Engineer: The target is a calcium-binding protein from Chroococcales, possibly just one domain of it, and the binder is an 89-residue minibinder.

Target sequence: MPIIPAVDDVLFNFAQSDGFWANLETAFGTSYDVVKATQLRQQWQSRNFSQLPPIEVLSDEVLGTANGAYSSSKNKIYLSASFLNTASSAAIINVILEEIGHYVDAQINQVDSAGDEGQFLRSWCREIVWMWQPWRY

Starting binder: DLEFLRWILEENRLDPDDPPEVQAANERRYEEYREFVEDGDDDSEEERQLLLAYAAFLVMARAARARERRRQGRGGGLSEEDLDRALRQ

Co-folded model of the target and the binder:
């Protein structure tokens, strides 16, 4: 199963998209490190995924009920062995992409600010879902 | 392959931590998208490109919301402190 190539394709197409900066700003805020974000975009546009965190498989004894996790201190993605044994390829890809989102956050927002960022993101995500529906034509 | 992308959109369309009215609006919007696809439009490279970009955005936005919930102590997932502790054992 080509799980990693599919993850790579999603990231490549996101980096190529005209909406990259707007969507990045919405997901990660307005005070991110633009130099690092530009580096991430350029890596992905070149299909250079060598800087992505490696994936390690762990037992449920460590991860509990979580299907995946990301450690910023170790820069590693962890996946549950039982999840990998029972889940579809699409579900596994989705979890890996979620953990890559945490990696991106760690790369571009190394100092988090306090505030109601969750409420802002919920409101903005509602607006974006309305705006980016390709089927509205 | 558009099928995995459509699955990812479905998996990420509902966030139980969203207000109920936001959840209902997202469900309606997803149903409209599904009807558009089922009306027999041929898949196109433009549709593939939009789905790929949108899927990445939705997953990354979900990750950002989960991080914010953990910072505020409202999340139910494994905290990075707990993960780091378990990994040191």
């Amino acid at each position: 199963m080509p799980i990693i190539p599919a993850v790579d394709d999603v990231l490549f197409n996101f980096a190529q998209s005209d909406g990259f900066w707007a969507n990045l700003e919405t997901a990660f805020g307005t005070s991110y490190d633009v130099v690092k974000a530009t580096q991430l975009r350029q890596q992905w546009q070149s299909r250079n995924f060598s800087q992505l965190p490696p994936i390690e498989v762990l037992s449920d004894e460590v991860l509990g009920t979580a299907n995946g996790a990301y450690s910023s201190s170790k820069n590693k993605i962890y996946l549950s062995a039982s999840f990998l044994n029972t889940a579809s390829s699409a579900a596994i890809i989705n979890v890996i992409l979620e953990e890559i989102g945490h990696y991106v956050d760690a790369q571009i927002n190394q100092v988090d600010s306090a505030g109601d960022e969750g409420q802002f993101l919920r409101s903005w995500c509602r607006e974006i879902v309305w705006m980016w529906q390709p089927w509205r034509y | 392959d558009l099928e995995f992308l459509r699955w990812i959109l479905e998996e990420n369309r509902l966030d139980p931590d969203d207000p109920p009215e936001v959840q209902a609006a997202n469900e309606r919007r997803y149903e409209e998208y599904r009807e558009f696809v089922e009306d027999g439009d041929d898949d196109s490279e433009e549709e593939r490109q939009l789905l790929l970009a949108y899927a990445a955005f939705l997953v990354m936005a979900r990750a950002a919301r989960a991080r914010e919930r953990r910072r505020q102590g409202r999340g139910g997932g494994l905290s990075e402190e707990d993960l780091d502790r378990a990994l040191r054992q």

What is the site like?

Analyst: It is mostly helical, with some strands and loops, and mixes hydrophobic, polar and charged side chains. All structures and outcomes here are computed, and no experiment supports them. Each variant is compared with the parent sequence, the best design up to that point.

Engineer: What does D18W do, in a binder loop?

Analyst: The starting binder has no reliable placement on the target, so Asp18 has no known partners. Predicted binding is unchanged. The tryptophan version finds no settled position either, and the parent stays.

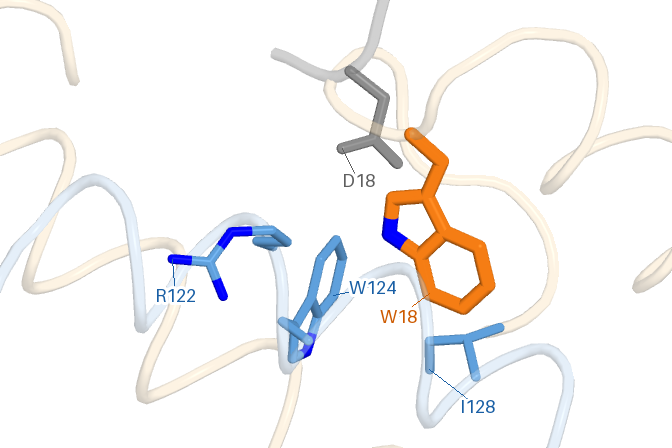
The D18W change near target Arg122, Trp124 and Ile128, with the old side chain gray, the new one orange and target residues blue. Each close-up shows one of several predicted models, with close polar atoms joined by dashes; the text goes by what most predictions agree on, which may be fewer bonds.

Engineer: How about E11Y/Y54W/F57W/R65F?

Analyst: Binder Glu11 is in helix 1 and the rest are in helix 3, all without dependable contacts. This variant is expected to be a weaker binder and is dropped. Extra aromatic bulk yields no defined complex, so no contact explains the decline.

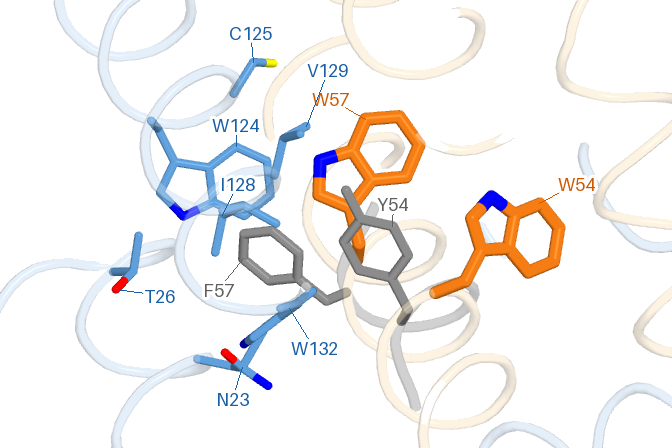
The F57W and Y54W changes, with target residues including Asn23, Trp124 and Trp132.

Engineer: And reversing a charge in helix 2 with R29E?

Analyst: Binder Arg29 has no assignable partner in this parent. The change is predicted to be harmful, so arginine stays. Placement remains uncertain, leaving the cause open.

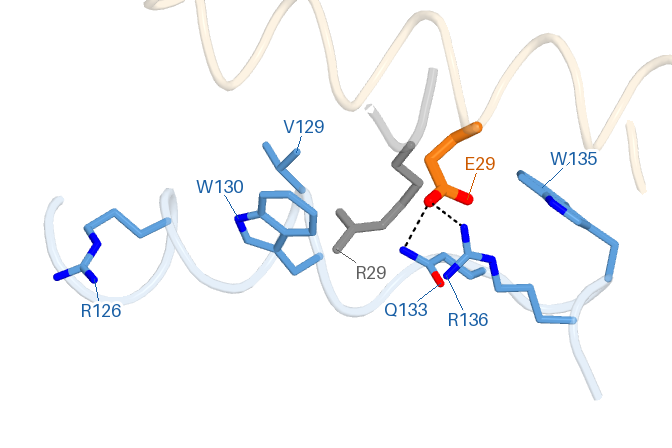
The R29E change, with target residues including Arg126, Trp130 and Arg136.

Engineer: What about D18E?

Analyst: It lengthens the binder's unplaced loop aspartate while keeping the charge. Predicted binding is essentially unchanged, and the change is not kept. Glu18 makes no lasting contact with the target, which may be why it matters little.

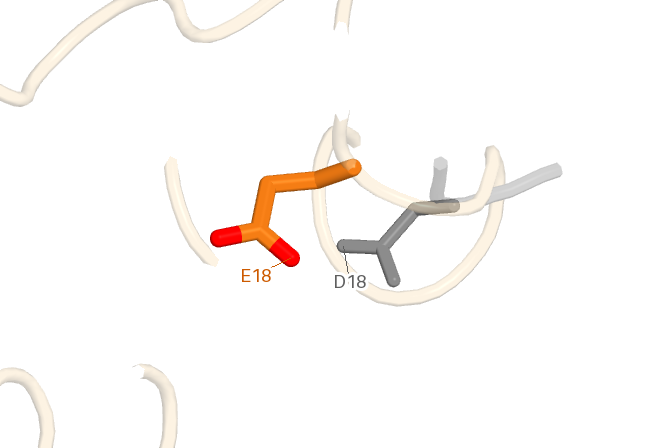
The D18E change, with the old binder overlaid on the new pose and no target residue near enough to draw.

Engineer: What happens with F4L/E32K/R62I/D84W?

Analyst: These fall in binder helices 1 through 4, respectively, and none of the old residues has an established contact. Predicted binding is reduced, so the parent stands. The binder still has no trustworthy position, and the changes cannot be judged separately.

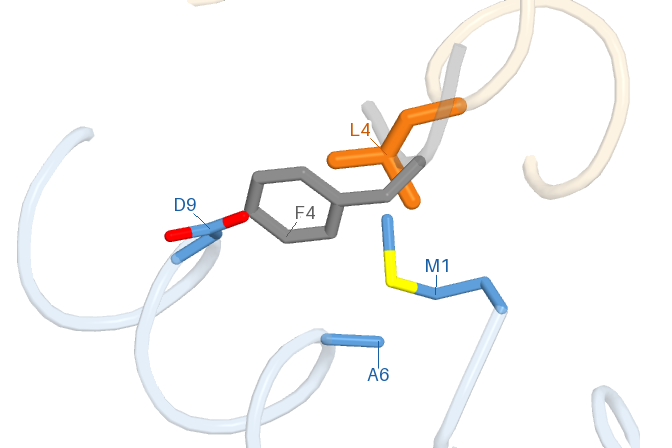
The F4L change beside target Met1, Ala6 and Asp9, with the old binder overlaid on the new pose.

Engineer: And R62Q alone?

Analyst: It removes a positive charge from binder helix 3, where Arg62 has no defined partner in the parent. The change is predicted to be harmless, with no gain, and is left behind. Gln62 only grazes target Asn94 and Glu98, probably too lightly to help.

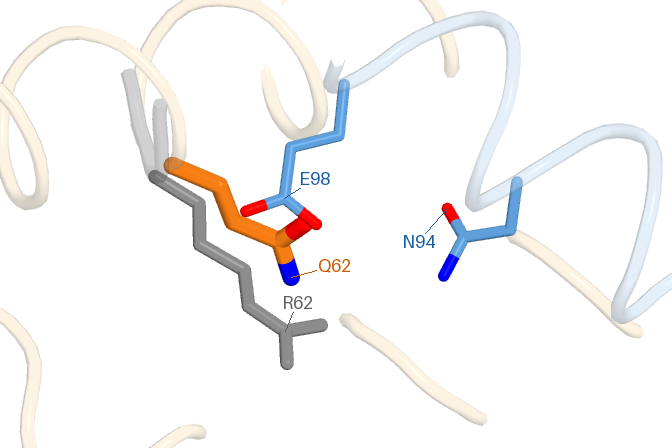
The R62Q change beside target Asn94 and Glu98.

Engineer: How does F4P/P19S/A53Q/M60F fare?

Analyst: Binder Phe4 is in helix 1, Pro19 in a loop, and Ala53 and Met60 in helix 3, none with known contacts. Predicted binding is improved, and this becomes the parent sequence. Phe60 nestles among target Phe14, Phe28, Trp44, Ile100 and Gly101, while Pro4 rests against Met1 and Ala90. Ser19 and Gln53 make no persistent contact. A rigid aromatic ring in that hydrophobic pocket is a plausible anchor, though its contribution is not isolated.

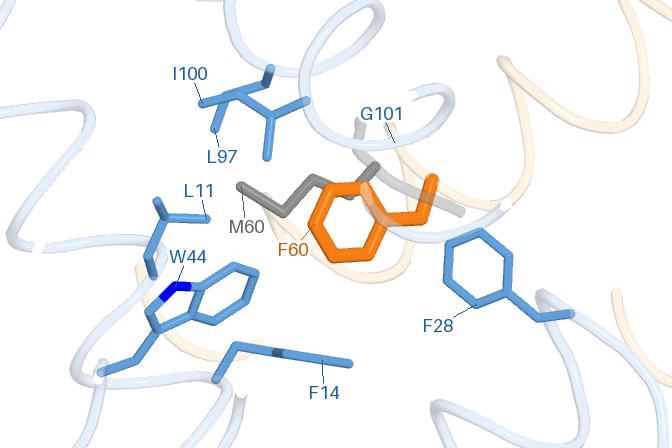
The M60F change among target residues including Phe14, Phe28, Trp44 and Ile100, with the old binder overlaid on the new pose.

Engineer: What about A66R, further along helix 3?

Analyst: Binder Ala66 just brushes target Glu98. The variant is expected to be a stronger binder and becomes the parent. Arg66 forms a salt bridge with Glu98, suggesting that a long, positive side chain suits this acidic spot. The binder also shifts: its Asp84 gains hydrogen bonds to target Ser71 and Ser73, and its Ala86 leaves target Val62. The bridge may therefore be only part of the reason.

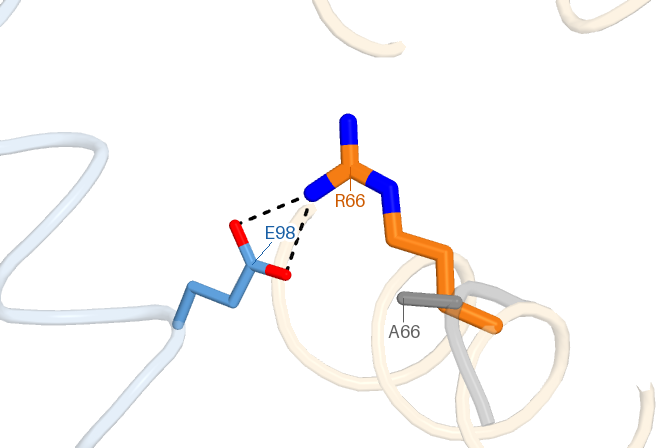
The A66R change beside target Glu98.

Engineer: What does A25L do in helix 2?

Analyst: Binder Ala25 has no consistent contact with the target in this parent. Predicted binding is reduced, so alanine stays. Leu25 finds no regular partner either, and binder Leu5 loses its packing against target Met1. The larger hydrophobic side chain apparently earns nothing in this arrangement, though the distant loss is unexplained.

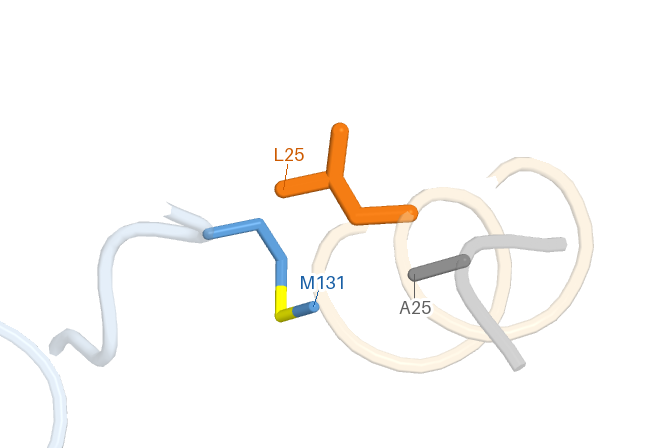
The A25L change near target Met131.

Engineer: And R48Y/A61H, both in helix 3?

Analyst: Binder Arg48 has a salt bridge with target Asp9, and Ala61 lightly touches target Ala27. The pair is predicted to be very harmful and is discarded. Tyr48 offers Asp9 a hydrogen bond instead, His61 skims Thr26 and Ala27, and the binder moves, its Gln49 hydrogen-bonding to target Asn13. Losing the charge pair could be responsible, as could crowding at position 61.

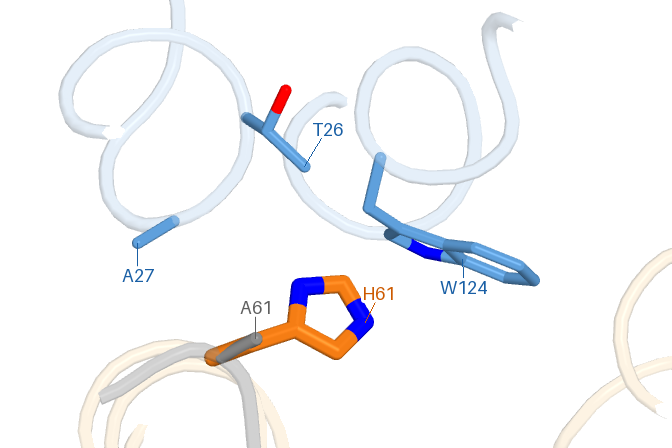
The A61H change near target Thr26, Ala27 and Trp124, with the old binder overlaid on the new pose.

Engineer: What about N12R/V59I/A63K/L87Y?

Analyst: Binder Asn12, in helix 1, hydrogen-bonds to target Asn94. In helix 3, Val59 lies against target Leu97 and Glu98, and Ala63 grazes Glu98 and His102. Leu87, in helix 4, rests on target Lys74 and Tyr78. The variant is expected to be a much weaker binder and is rejected. It no longer docks reliably. Every replacement is larger, so crowding is plausible, but no single change can be blamed.

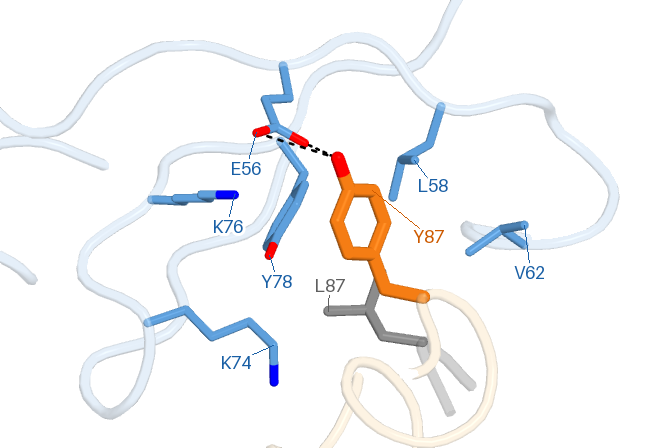
The L87Y change, with target residues including Leu58, Lys74 and Tyr78.

Engineer: How about N12L/R66M?

Analyst: Binder Asn12 makes that hydrogen bond to target Asn94, and Arg66 pairs with target Glu98. Predicted binding is sharply reduced, and the parent is retained. The modelled complex loses its defined arrangement. Leucine and methionine cannot reproduce those polar interactions, which likely matters, although their shares are unknown.

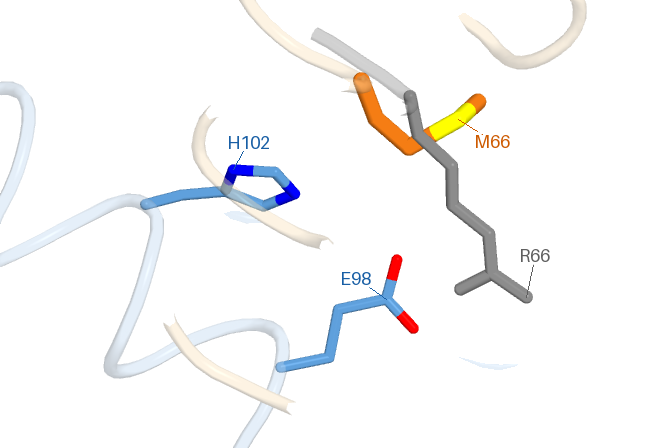
The R66M change near target Glu98 and His102, with the variant overlaid on the earlier design's pose.

Engineer: What comes of L5Y/A55V?

Analyst: Binder Leu5, in helix 1, contacts target Met1, and Ala55, in helix 3, sits against target Val10. Predicted binding is greatly improved, making this the new parent. Tyr5 spreads over Met1, Ala6 and Val10, while Val55 has only a glancing contact with Leu97. Binder Arg70 gains a salt bridge with target Glu98, and binder Trp7 comes away from target Asn94. The broad ring covering nonpolar surface is an appealing explanation, but the two changes come together.

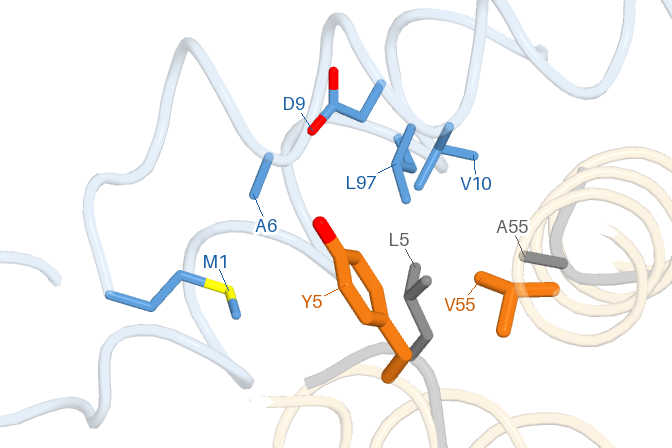
The L5Y and A55V changes near target Met1, Ala6, Val10 and Leu97, with the old binder overlaid on the new pose.

Engineer: And L87W in helix 4?

Analyst: Binder Leu87 leans on target Lys74 and Tyr78. Tryptophan is predicted to be harmful here and is not adopted. It keeps Tyr78 and reaches Glu56 and Leu58 in place of Lys74, while binder Glu80 gains a hydrogen bond to target Ser73. However, binder Arg70 loses its salt bridge to Glu98 and its hydrogen bond to His102. The bulky ring may disturb how the neighboring helices sit.

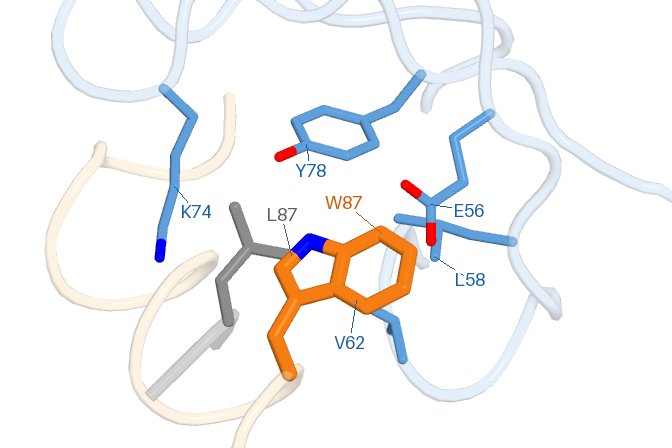
The L87W change, with target residues including Glu56, Leu58, Lys74 and Tyr78.

Engineer: What does A25L do in the current parent?

Analyst: Binder Ala25 now sits at the edge of contact with target Phe120, Leu121 and Trp124. This time the variant is expected to be a stronger binder, and it becomes the parent. Leu25 fits against Leu121, Trp124 and Cys125. Binder Phe36, Leu50 and Phe57 also gain contacts with target Trp132, Met131 and Phe120, respectively, although Arg70 loses its links to Glu98 and His102. Leucine seems to pay off only when helix 2 already lies close to this hydrophobic patch, which would explain its earlier result.

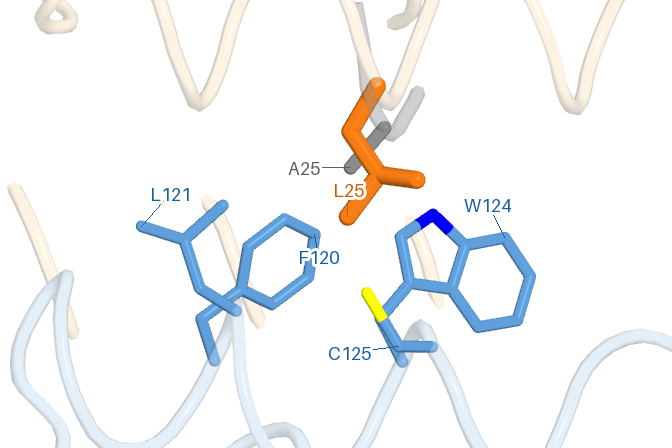
The A25L change beside target Phe120, Leu121, Trp124 and Cys125.

Engineer: What about Y5V/D18A/L25A/F36L?

Analyst: Binder Tyr5 covers target Met1, Ala6 and Val10, and Asp18 sits near the like-charged target Glu117. In helix 2, Leu25 meets target Leu121, Trp124 and Cys125, and Phe36 meets Trp132. Predicted binding is reduced by a large margin, so the parent is kept. Val5 only grazes Met1, Ala25 brushes Thr26, and Ala18 and Leu36 have no stable partners. Binder Ser19 loses its hydrogen bonds to Glu117, and Glu21 parts from Leu121. Binder Phe60 adds a contact with target Leu11, and the Ala63 backbone bonds to His102. Shrinking the hydrophobic side chains probably costs more than these gains and any relief of charge repulsion return.

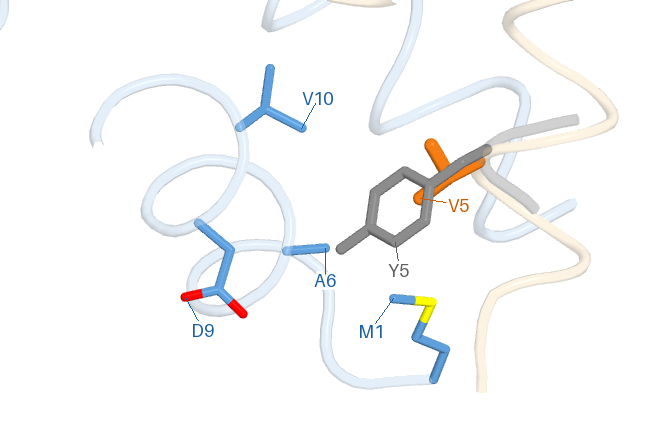
The Y5V change near target Met1, Ala6, Asp9 and Val10.

Engineer: Which design is best overall?

Analyst: It is the one carrying F4P/L5Y/P19S/A25L/A53Q/A55V/M60F/A66R. It is expected to be a far stronger binder than the start, with a confidently modelled interface.

Final binder: DLEPYRWILEENRLDPDDSPEVQALNERRYEEYREFVEDGDDDSEEERQLLLQYVAFLVFARAARRRERRRQGRGGGLSEEDLDRALRQ

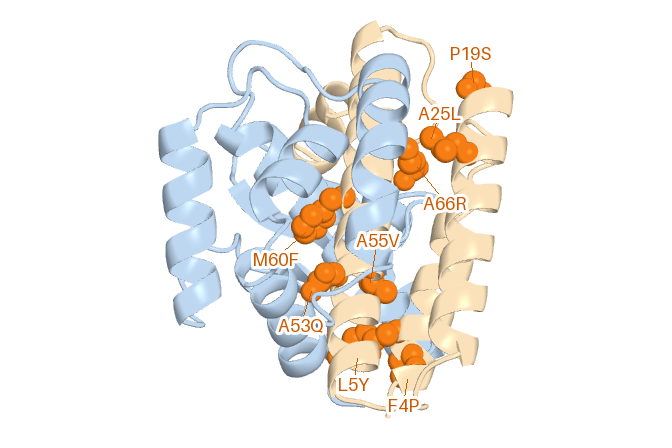
The whole final complex, with the target pale blue, the binder pale orange and side chains that differ from the start as orange spheres.

Engineer: So what does this target want from a binder?

Analyst: The predictions favor hydrophobic side chains matched to its nonpolar patches: binder Phe60 in the pocket of Phe14, Phe28 and Trp44, Tyr5 over Met1, Ala6 and Val10, and Leu25 against Leu121 and Trp124 once helix 2 is within reach. Binder Phe36, Tyr54 and Phe57 extend that aromatic coverage toward Phe120, Met131 and Trp132.

They also favor positive charges facing the target's acids. Binder Arg48 pairs with Asp9, Arg62 and Arg66 with Glu98, Arg67 and Arg71 with Asp105, and Arg69 with Glu117. Binder Asn12 and Ser19 supply hydrogen bonds to Asn94 and Glu117. Among all these, only Leu25 and Arg66 have their predicted benefit shown by single changes.

The predictions argue against tryptophan at binder position 87 and against adding hydrophobic bulk with nothing to rest on. On the weaker evidence of combined changes, avoid replacing Asn12, Arg48 or Arg66, enlarging the close-fitting residues at 59, 61 and 63, or shrinking the hydrophobic side chains at 5, 25 and 36.